# Substitutions in a minibinder against a TIGR03084 family protein

The target was a TIGR03084 family protein from a Chloroflexota bacterium.

Target sequence: MTSPQRKSGKKQMPDPYQQLIDDLVAEQQYVDAQLADLPDDVWQNDTPCRGWMVRDVISHLAEVDESATSVASGASQTMSGGERSEDGTRSALQDSSRHLTRVQLVDWWRAARDRMETALRARDGRDRLPWAGPPMSARSFATARLMECWSHGLDALDGAGIDPIHSDRLQHIAHLGYITRQFAYQTRGLEPNAEPLRVQLELPSGAGWTRGDEDAPNVISGTAVDFCRVATQRIHYRDTDLTYTPGAAEEFLQVAQAFAGPPGEGRPQQSK

Starting binder sequence: MSLTKEQVKNIYDTYMNAGDTLEERLLAIDILAVALWNEGIEFGLDGDKEKHEFVQKLFDKVIKERNKVEKALQ

Structure prediction before any mutation:
Amino acid sequence: MTSPQRKSGKKQMPDPYQQLIDDLVAEQQYVDAQLADLPDDVWQNDTPCRGWMVRDVISHLAEVDESATSVASGASQTMSGGERSEDGTRSALQDSSRHLTRVQLVDWWRAARDRMETALRARDGRDRLPWAGPPMSARSFATARLMECWSHGLDALDGAGIDPIHSDRLQHIAHLGYITRQFAYQTRGLEPNAEPLRVQLELPSGAGWTRGDEDAPNVISGTAVDFCRVATQRIHYRDTDLTYTPGAAEEFLQVAQAFAGPPGEGRPQQSK
Amino acid sequence: MSLTKEQVKNIYDTYMNAGDTLEERLLAIDILAVALWNEGIEFGLDGDKEKHEFVQKLFDKVIKERNKVEKALQ
């Protein structure tokens, strides 16, 4: 008579894709909570992202979350970037959004990300979304959105003078940094270094996170925060407390890039 | 399901052969570079070393072609 309770089995084994979406939403909510009620003049502060004020970070996140919603829902065809600002640092939508009040901008971002969350949760993580050009998987897209929210969140919090609090959600970004190792060389026109590498990190909770063989001759150790900051080019690796063997491990930290596209200019070393 | 190596190669061939002007070729190459990066992520999330290395090799060719086209536009 009774078939196995499908609901109980699924509830006991949470879907990793749905957990990834939970982590994306949690990161968005954290950034929101730090910024939303700050004075309007703080939202006009410059950030480390060239040409962007704090408000421009949020309009960028809102713009991309709306594009993601269209793609994930199947309501629109492939998305392409809009017109760029005169100096090429911002989209036209970022610039035009500067007429919005802080409350209007926050409301826009909240609505955009809520729609994106709904559309992504309706998907299977392996569904191919029709993003600009060839489709990409929903789980790869959501992971990239999480990385974008965290790294641009750092830009906004820096502009606002807020020291961020990090979470174990960073493990998603750390994994992106690890699996993109060889691509990071190639985007710079360098020959990839395939020597075995082990990455040993401490997550913000204190939990360990490792990749690579235990006996690899090349090792990076330290916090996930430092590794992810390097992999998203928010800090020069010599300005971190990361330890690394000379050779392939140090070389990787010099080129690390967890995001698609051209290599960034990076951040100059600030200390010796 | 993740893409097969043949499916990835078909995407590569399509975009590498696109564009009548150098500017149109550069646009197609830039789209392809992002797409191959994203397939590298997908294969890396799967732990599929063979497909990950396959797409790495295509990505290298794309970047080299991009550099040639960009130089020709100068």

All structures and changes in binding described here were computed, and none was checked by experiment.

## L36->M and E39->R

In binder helix 2, L36 grazed target F183, and E39 formed a salt bridge with target R128. Together, L36->M and E39->R were predicted to destabilize the complex greatly, so the starting design remained the current lead. The mutant could not be placed reliably on the target. An arginine facing R128 would probably turn attraction into repulsion, although the methionine may also have contributed.

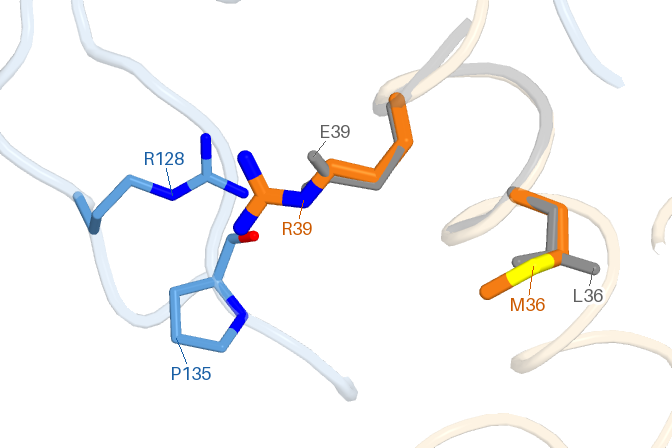
E39->R and L36->M are overlaid on the earlier pose near target R128 and P135, with old side chains gray, new ones orange and target residues blue. These views use one predicted model apiece and draw its polar contacts as dashes; the discussion ignores those that don't recur across predictions.

## G40->T and Q56->L

Binder G40, in helix 2, lay at the edge of target F183. Q56, in helix 3, rested against target Q182 and F183 and made a backbone hydrogen bond to Q186. With G40->T and Q56->L, predicted binding was essentially unchanged, and neither was kept. The binder adopted a different pose in which neither new residue held a lasting contact, so the result said little about the original arrangement.

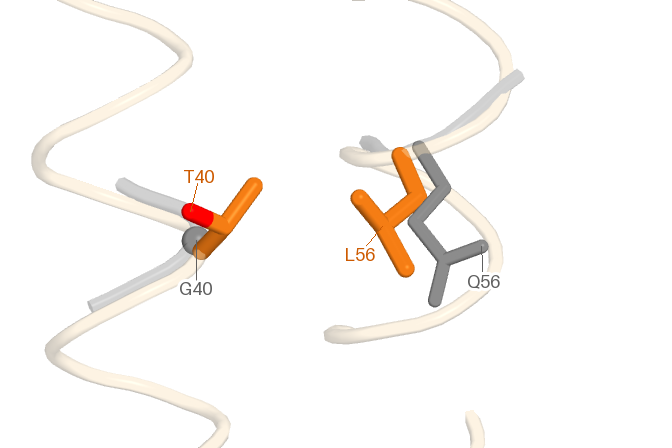
Q56->L and G40->T are shown with the old binder superimposed on the new pose.

## E42->F and L45->M

In helix 2, binder E42 formed salt bridges with target R126 and R139 and hydrogen bonds with S137 and S140. Binder L45 lay against target R139 and I179. The mutant carrying E42->F and L45->M was expected to be a much weaker binder and was discarded. No trustworthy pose emerged. Phenylalanine cannot replace a carboxylate's polar bonds, a plausible cause that was not tested apart from L45->M.

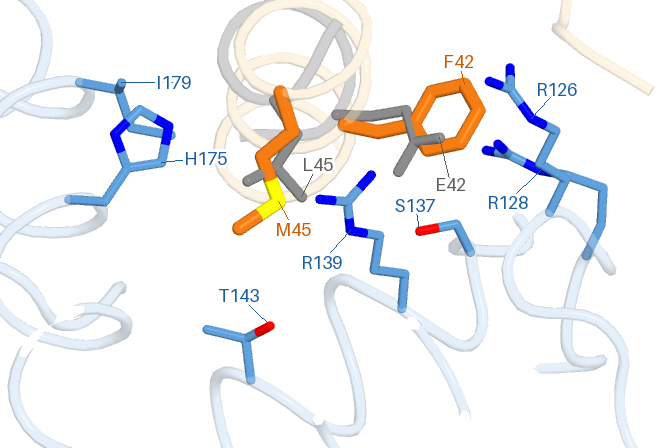
E42->F and L45->M are shown with target R126, R128, S137, R139, T143, H175 and I179.

## Y15->I and V34->M

Binder Y15, in helix 1, leaned on target P134, while V34, in helix 2, brushed target A260. After Y15->I and V34->M, the design was predicted to bind worse, and the current lead stood. M34 reached both P134 and A260, and binder N38 gained hydrogen bonds to the target backbone. However, I15 held no steady contact, binder I11 lost P134, and binder W37 lost target Q257. Loosening helix 1 from the proline may have outweighed the gains.

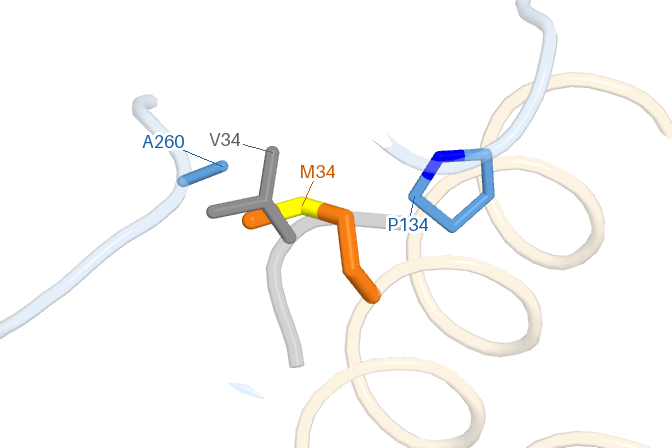
V34->M is shown beside target P134 and A260.

## Q56->Y

The single substitution Q56->Y replaced the helix 3 glutamine that contacted target Q182, F183 and Q186. It was predicted to destabilize the complex and was dropped. Tyrosine preserved those contacts, and both it and binder D60 gained packing against Q186, so the contacts did not explain the loss.

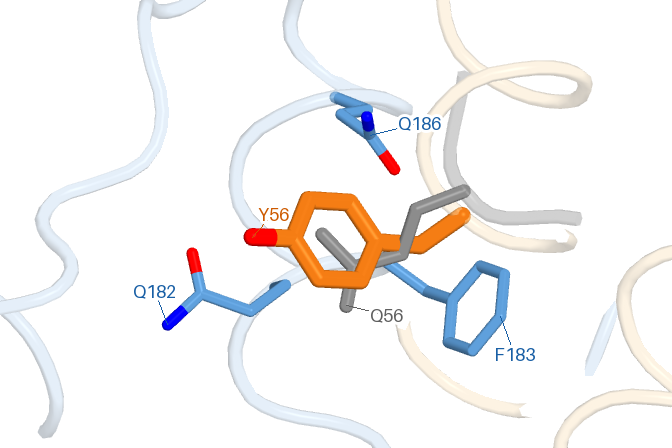
Q56->Y is shown with target Q182, F183 and Q186.

## W37->Y and I63->N

Binder W37, in helix 2, nestled among target T180, F183, T187, Q257, F259 and A260. I63, in helix 3, skimmed target Q186 and T187. Combining W37->Y with I63->N gave a mutant predicted to bind far worse, which was set aside. Y37 retained much of the packing and hydrogen-bonded to the target backbone at Q257, A258 and F259, but no longer reached T187. N63 settled against Q186. The new bonds may have been poor compensation for tryptophan's broad ring, though N63 could share the blame.

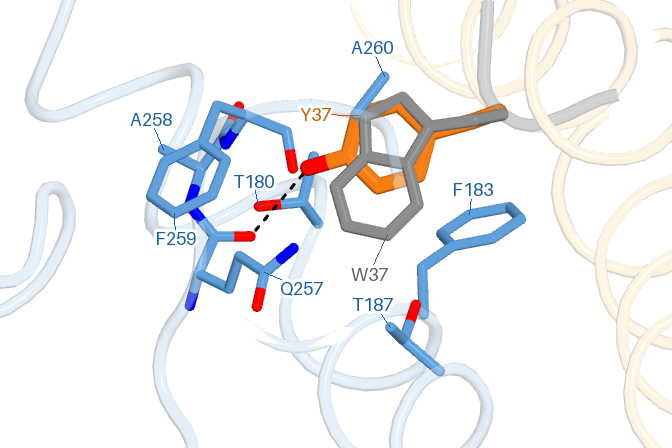
W37->Y is shown among target T180, F183, T187 and Q257 through A260.

## Y15->L and L45->R

Y15->L altered the binder's contact with target P134, and L45->R its contact with target R139 and I179. A large destabilization was predicted, leaving the current lead in place. The mutant's pose was uncertain. Arginine may have been repelled by R139, and leucine may have covered the proline less well than an aromatic ring.

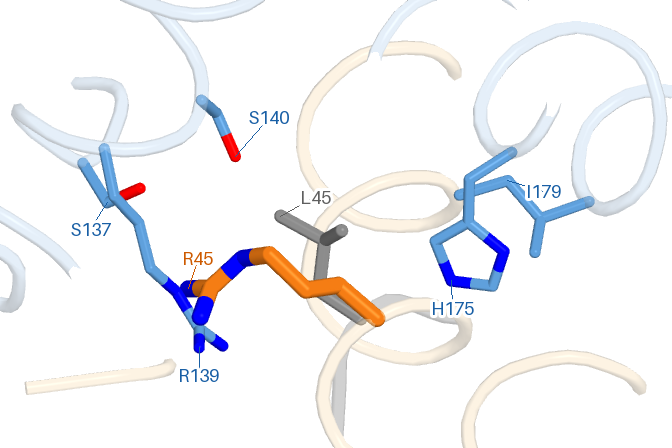
L45->R is overlaid on the earlier pose near target S137, R139, S140, H175 and I179.

## I41->V

Binder I41, in helix 2, sat against target L176 and I179. I41->V, which shortened the side chain by one carbon, was predicted to stabilize the complex, and this mutant became the current lead. Valine kept the same hydrophobic partners, and binder S2 gained a hydrogen bond to target R126. The smaller side chain perhaps let the binder seat more comfortably against the target helix.

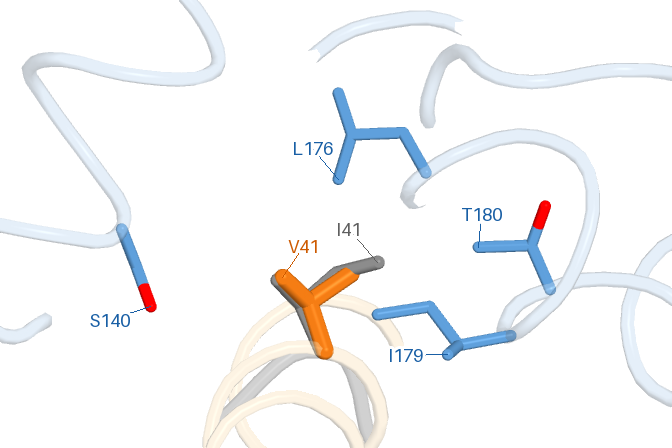
I41->V is shown with target S140, L176, I179 and T180.

## D46->Y

Binder D46, in helix 2, formed salt bridges with target R126 and R139. The D46->Y mutant was expected to be a far weaker binder and was not retained. Tyrosine lay against the same arginines but could not pair with their charges, and binder E42 also lost its bridge to R139. This suggested that the site needed negative charge more than added surface.

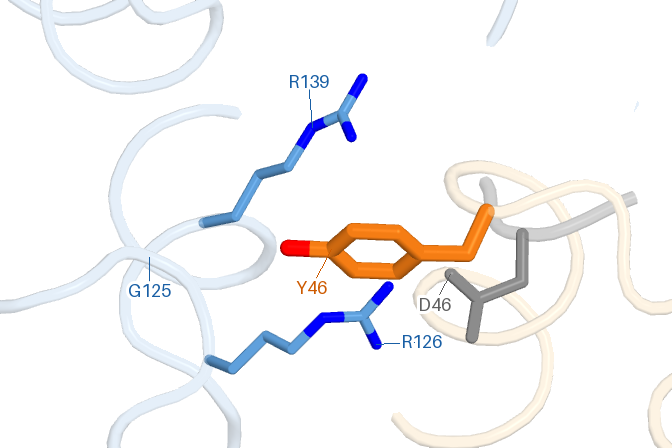
D46->Y is shown beside target G125, R126 and R139.

## E42->D and I63->T

In the current lead, E42 hydrogen-bonded to target S137 and S140 and held R139 through a salt bridge and a backbone hydrogen bond. Binder I63 only just reached target Q186. With E42->D and I63->T, the design was predicted to bind better, and both were carried forward alongside V41. D42 gave up S140 but kept the other bonds, T63 packed against Q186, and binder L45 gained target H175. Shorter side chains may have allowed a closer fit without sacrificing charge, but neither substitution was tested alone.

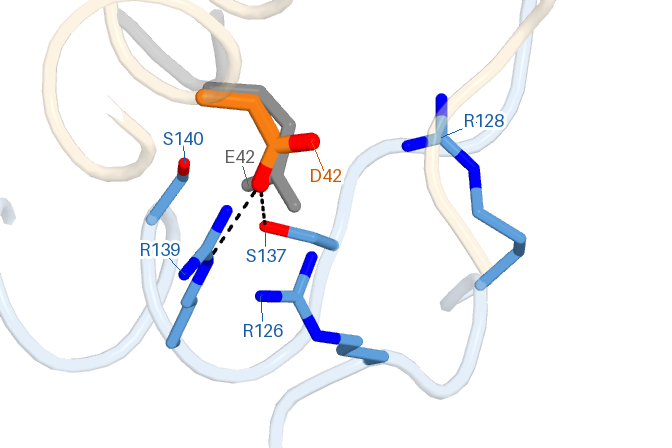
E42->D is shown with target R126, R128, S137, R139 and S140.

## V34->N and D60->K

Binder V34 made glancing contact with target A260, as did D60, in helix 3, with target Q186. V34->N and D60->K were predicted to leave stability about the same and were not adopted. N34 remained peripheral. K60 packed against Q186 and formed a salt bridge with target E191, but binder K64 lost its own bridge to E191, so one ion pair may simply have replaced another.

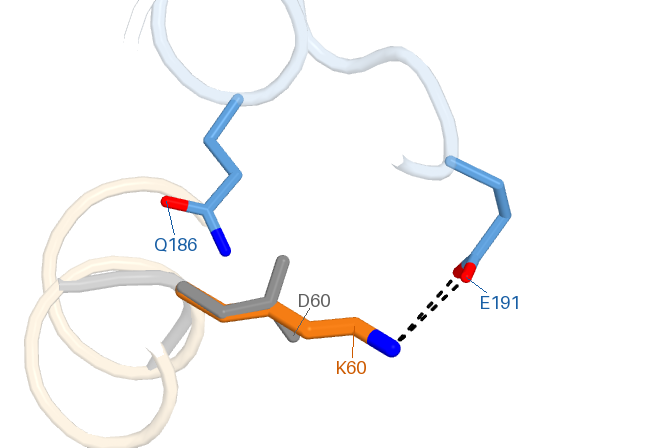
D60->K is shown beside target Q186 and E191.

## D42->L and D46->Y

Binder D42 bonded to target S137 and R139, and D46 paired with target R126 and R139. The mutant bearing D42->L and D46->Y was predicted to bind much worse and was rejected. It had no dependable pose. As with the earlier uncharged replacements at these positions, the likely cost was leaving the target arginines without acidic partners.

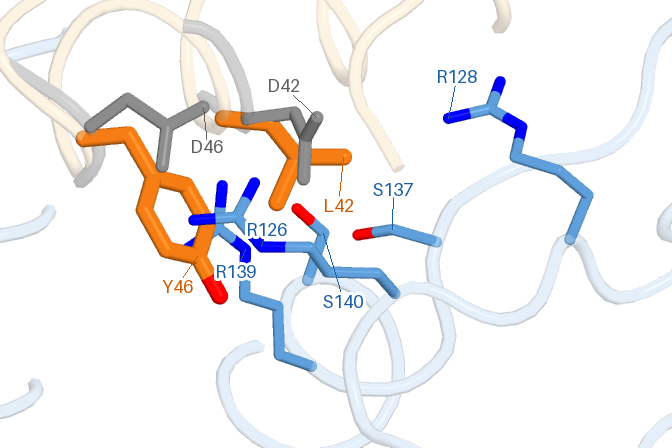
D42->L and D46->Y are overlaid on the earlier pose near target R126, R128, S137, R139 and S140.

## W37->N and Q56->N

Binder W37 contacted target T180, F183, Q257, F259 and A260, while Q56 met target Q182, F183 and Q186. W37->N with Q56->N was expected to give a weaker binder, so the current lead was unchanged. N37 retained only F183, and N56 only Q182. Binder V34 and N38 gained contacts around target P134, but binder I11 and Y15 lost that proline, and L45 lost target H175. The asparagines were probably too small to cover the same surface, though their separate effects were unresolved.

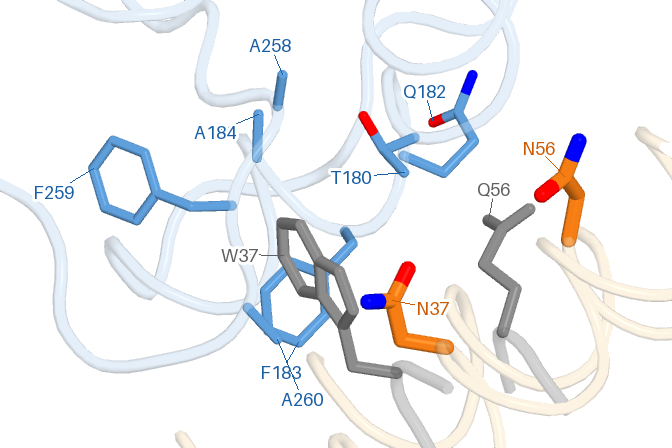
W37->N and Q56->N are shown with target T180, Q182 through A184, and A258 through A260.

## F59->H and D60->K

In helix 3, binder F59 lay against target F183 and Q186, and D60 lightly touched Q186. F59->H and D60->K were predicted to stabilize the complex, and both entered the current lead. H59 preserved the ring contacts and added a hydrogen bond to Q186. Binder Q56 also gained a hydrogen bond to Q186, and T63 bonded to its backbone. K60 packed against target Q186 and P192 and again took over target E191 from binder K64. Because D60->K had brought no gain alongside V34->N, the polar network around H59 was a plausible explanation, although it may have required both substitutions.

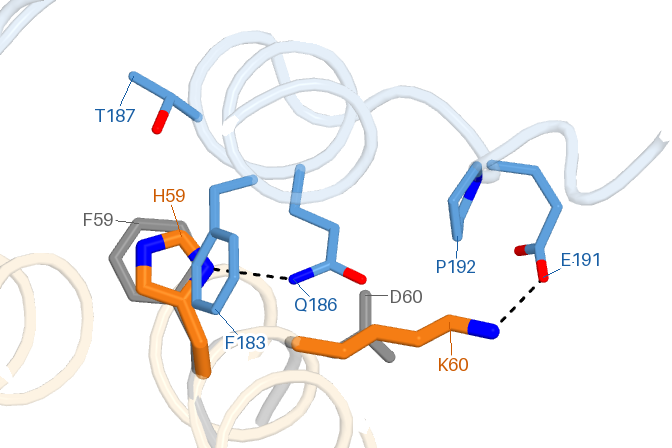
F59->H and D60->K are shown with target F183, Q186, T187, E191 and P192.

## The resulting design

The best design combined I41->V, E42->D, F59->H, D60->K and I63->T and was predicted to bind far better than the starting design.

Final binder sequence: MSLTKEQVKNIYDTYMNAGDTLEERLLAIDILAVALWNEGVDFGLDGDKEKHEFVQKLHKKVTKERNKVEKALQ

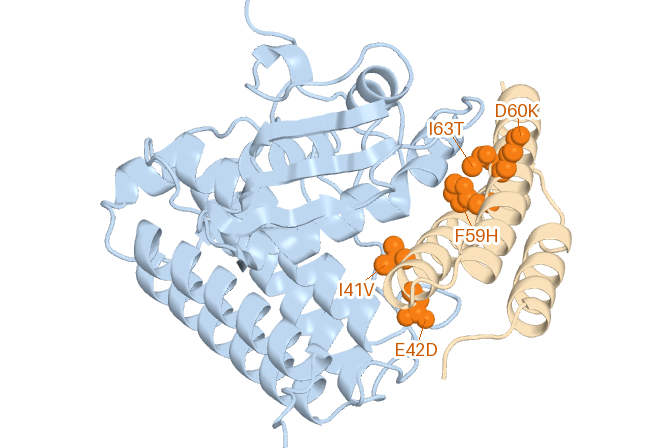
The final complex is shown with the target pale blue, the binder pale orange and the substituted side chains as orange spheres.

The predictions favored acidic residues at binder positions 39, 42 and 46, facing target R126, R128 and R139, with the most direct evidence at 46. They also favored hydrophobic side chains of suitable size: valine at 41 against target L176 and I179 and, judging from paired substitutions, tryptophan at 37, leucine at 45 and tyrosine at 15. On helix 3, the preferred set was polar, with Q56, H59 and T63 around target Q186 and K60 beside target E191.

The changes to avoid, by these predictions, were removing or reversing the negative charges, placing a positive charge beside target R139, shrinking binder W37 or Y15, and putting tyrosine at binder position 56.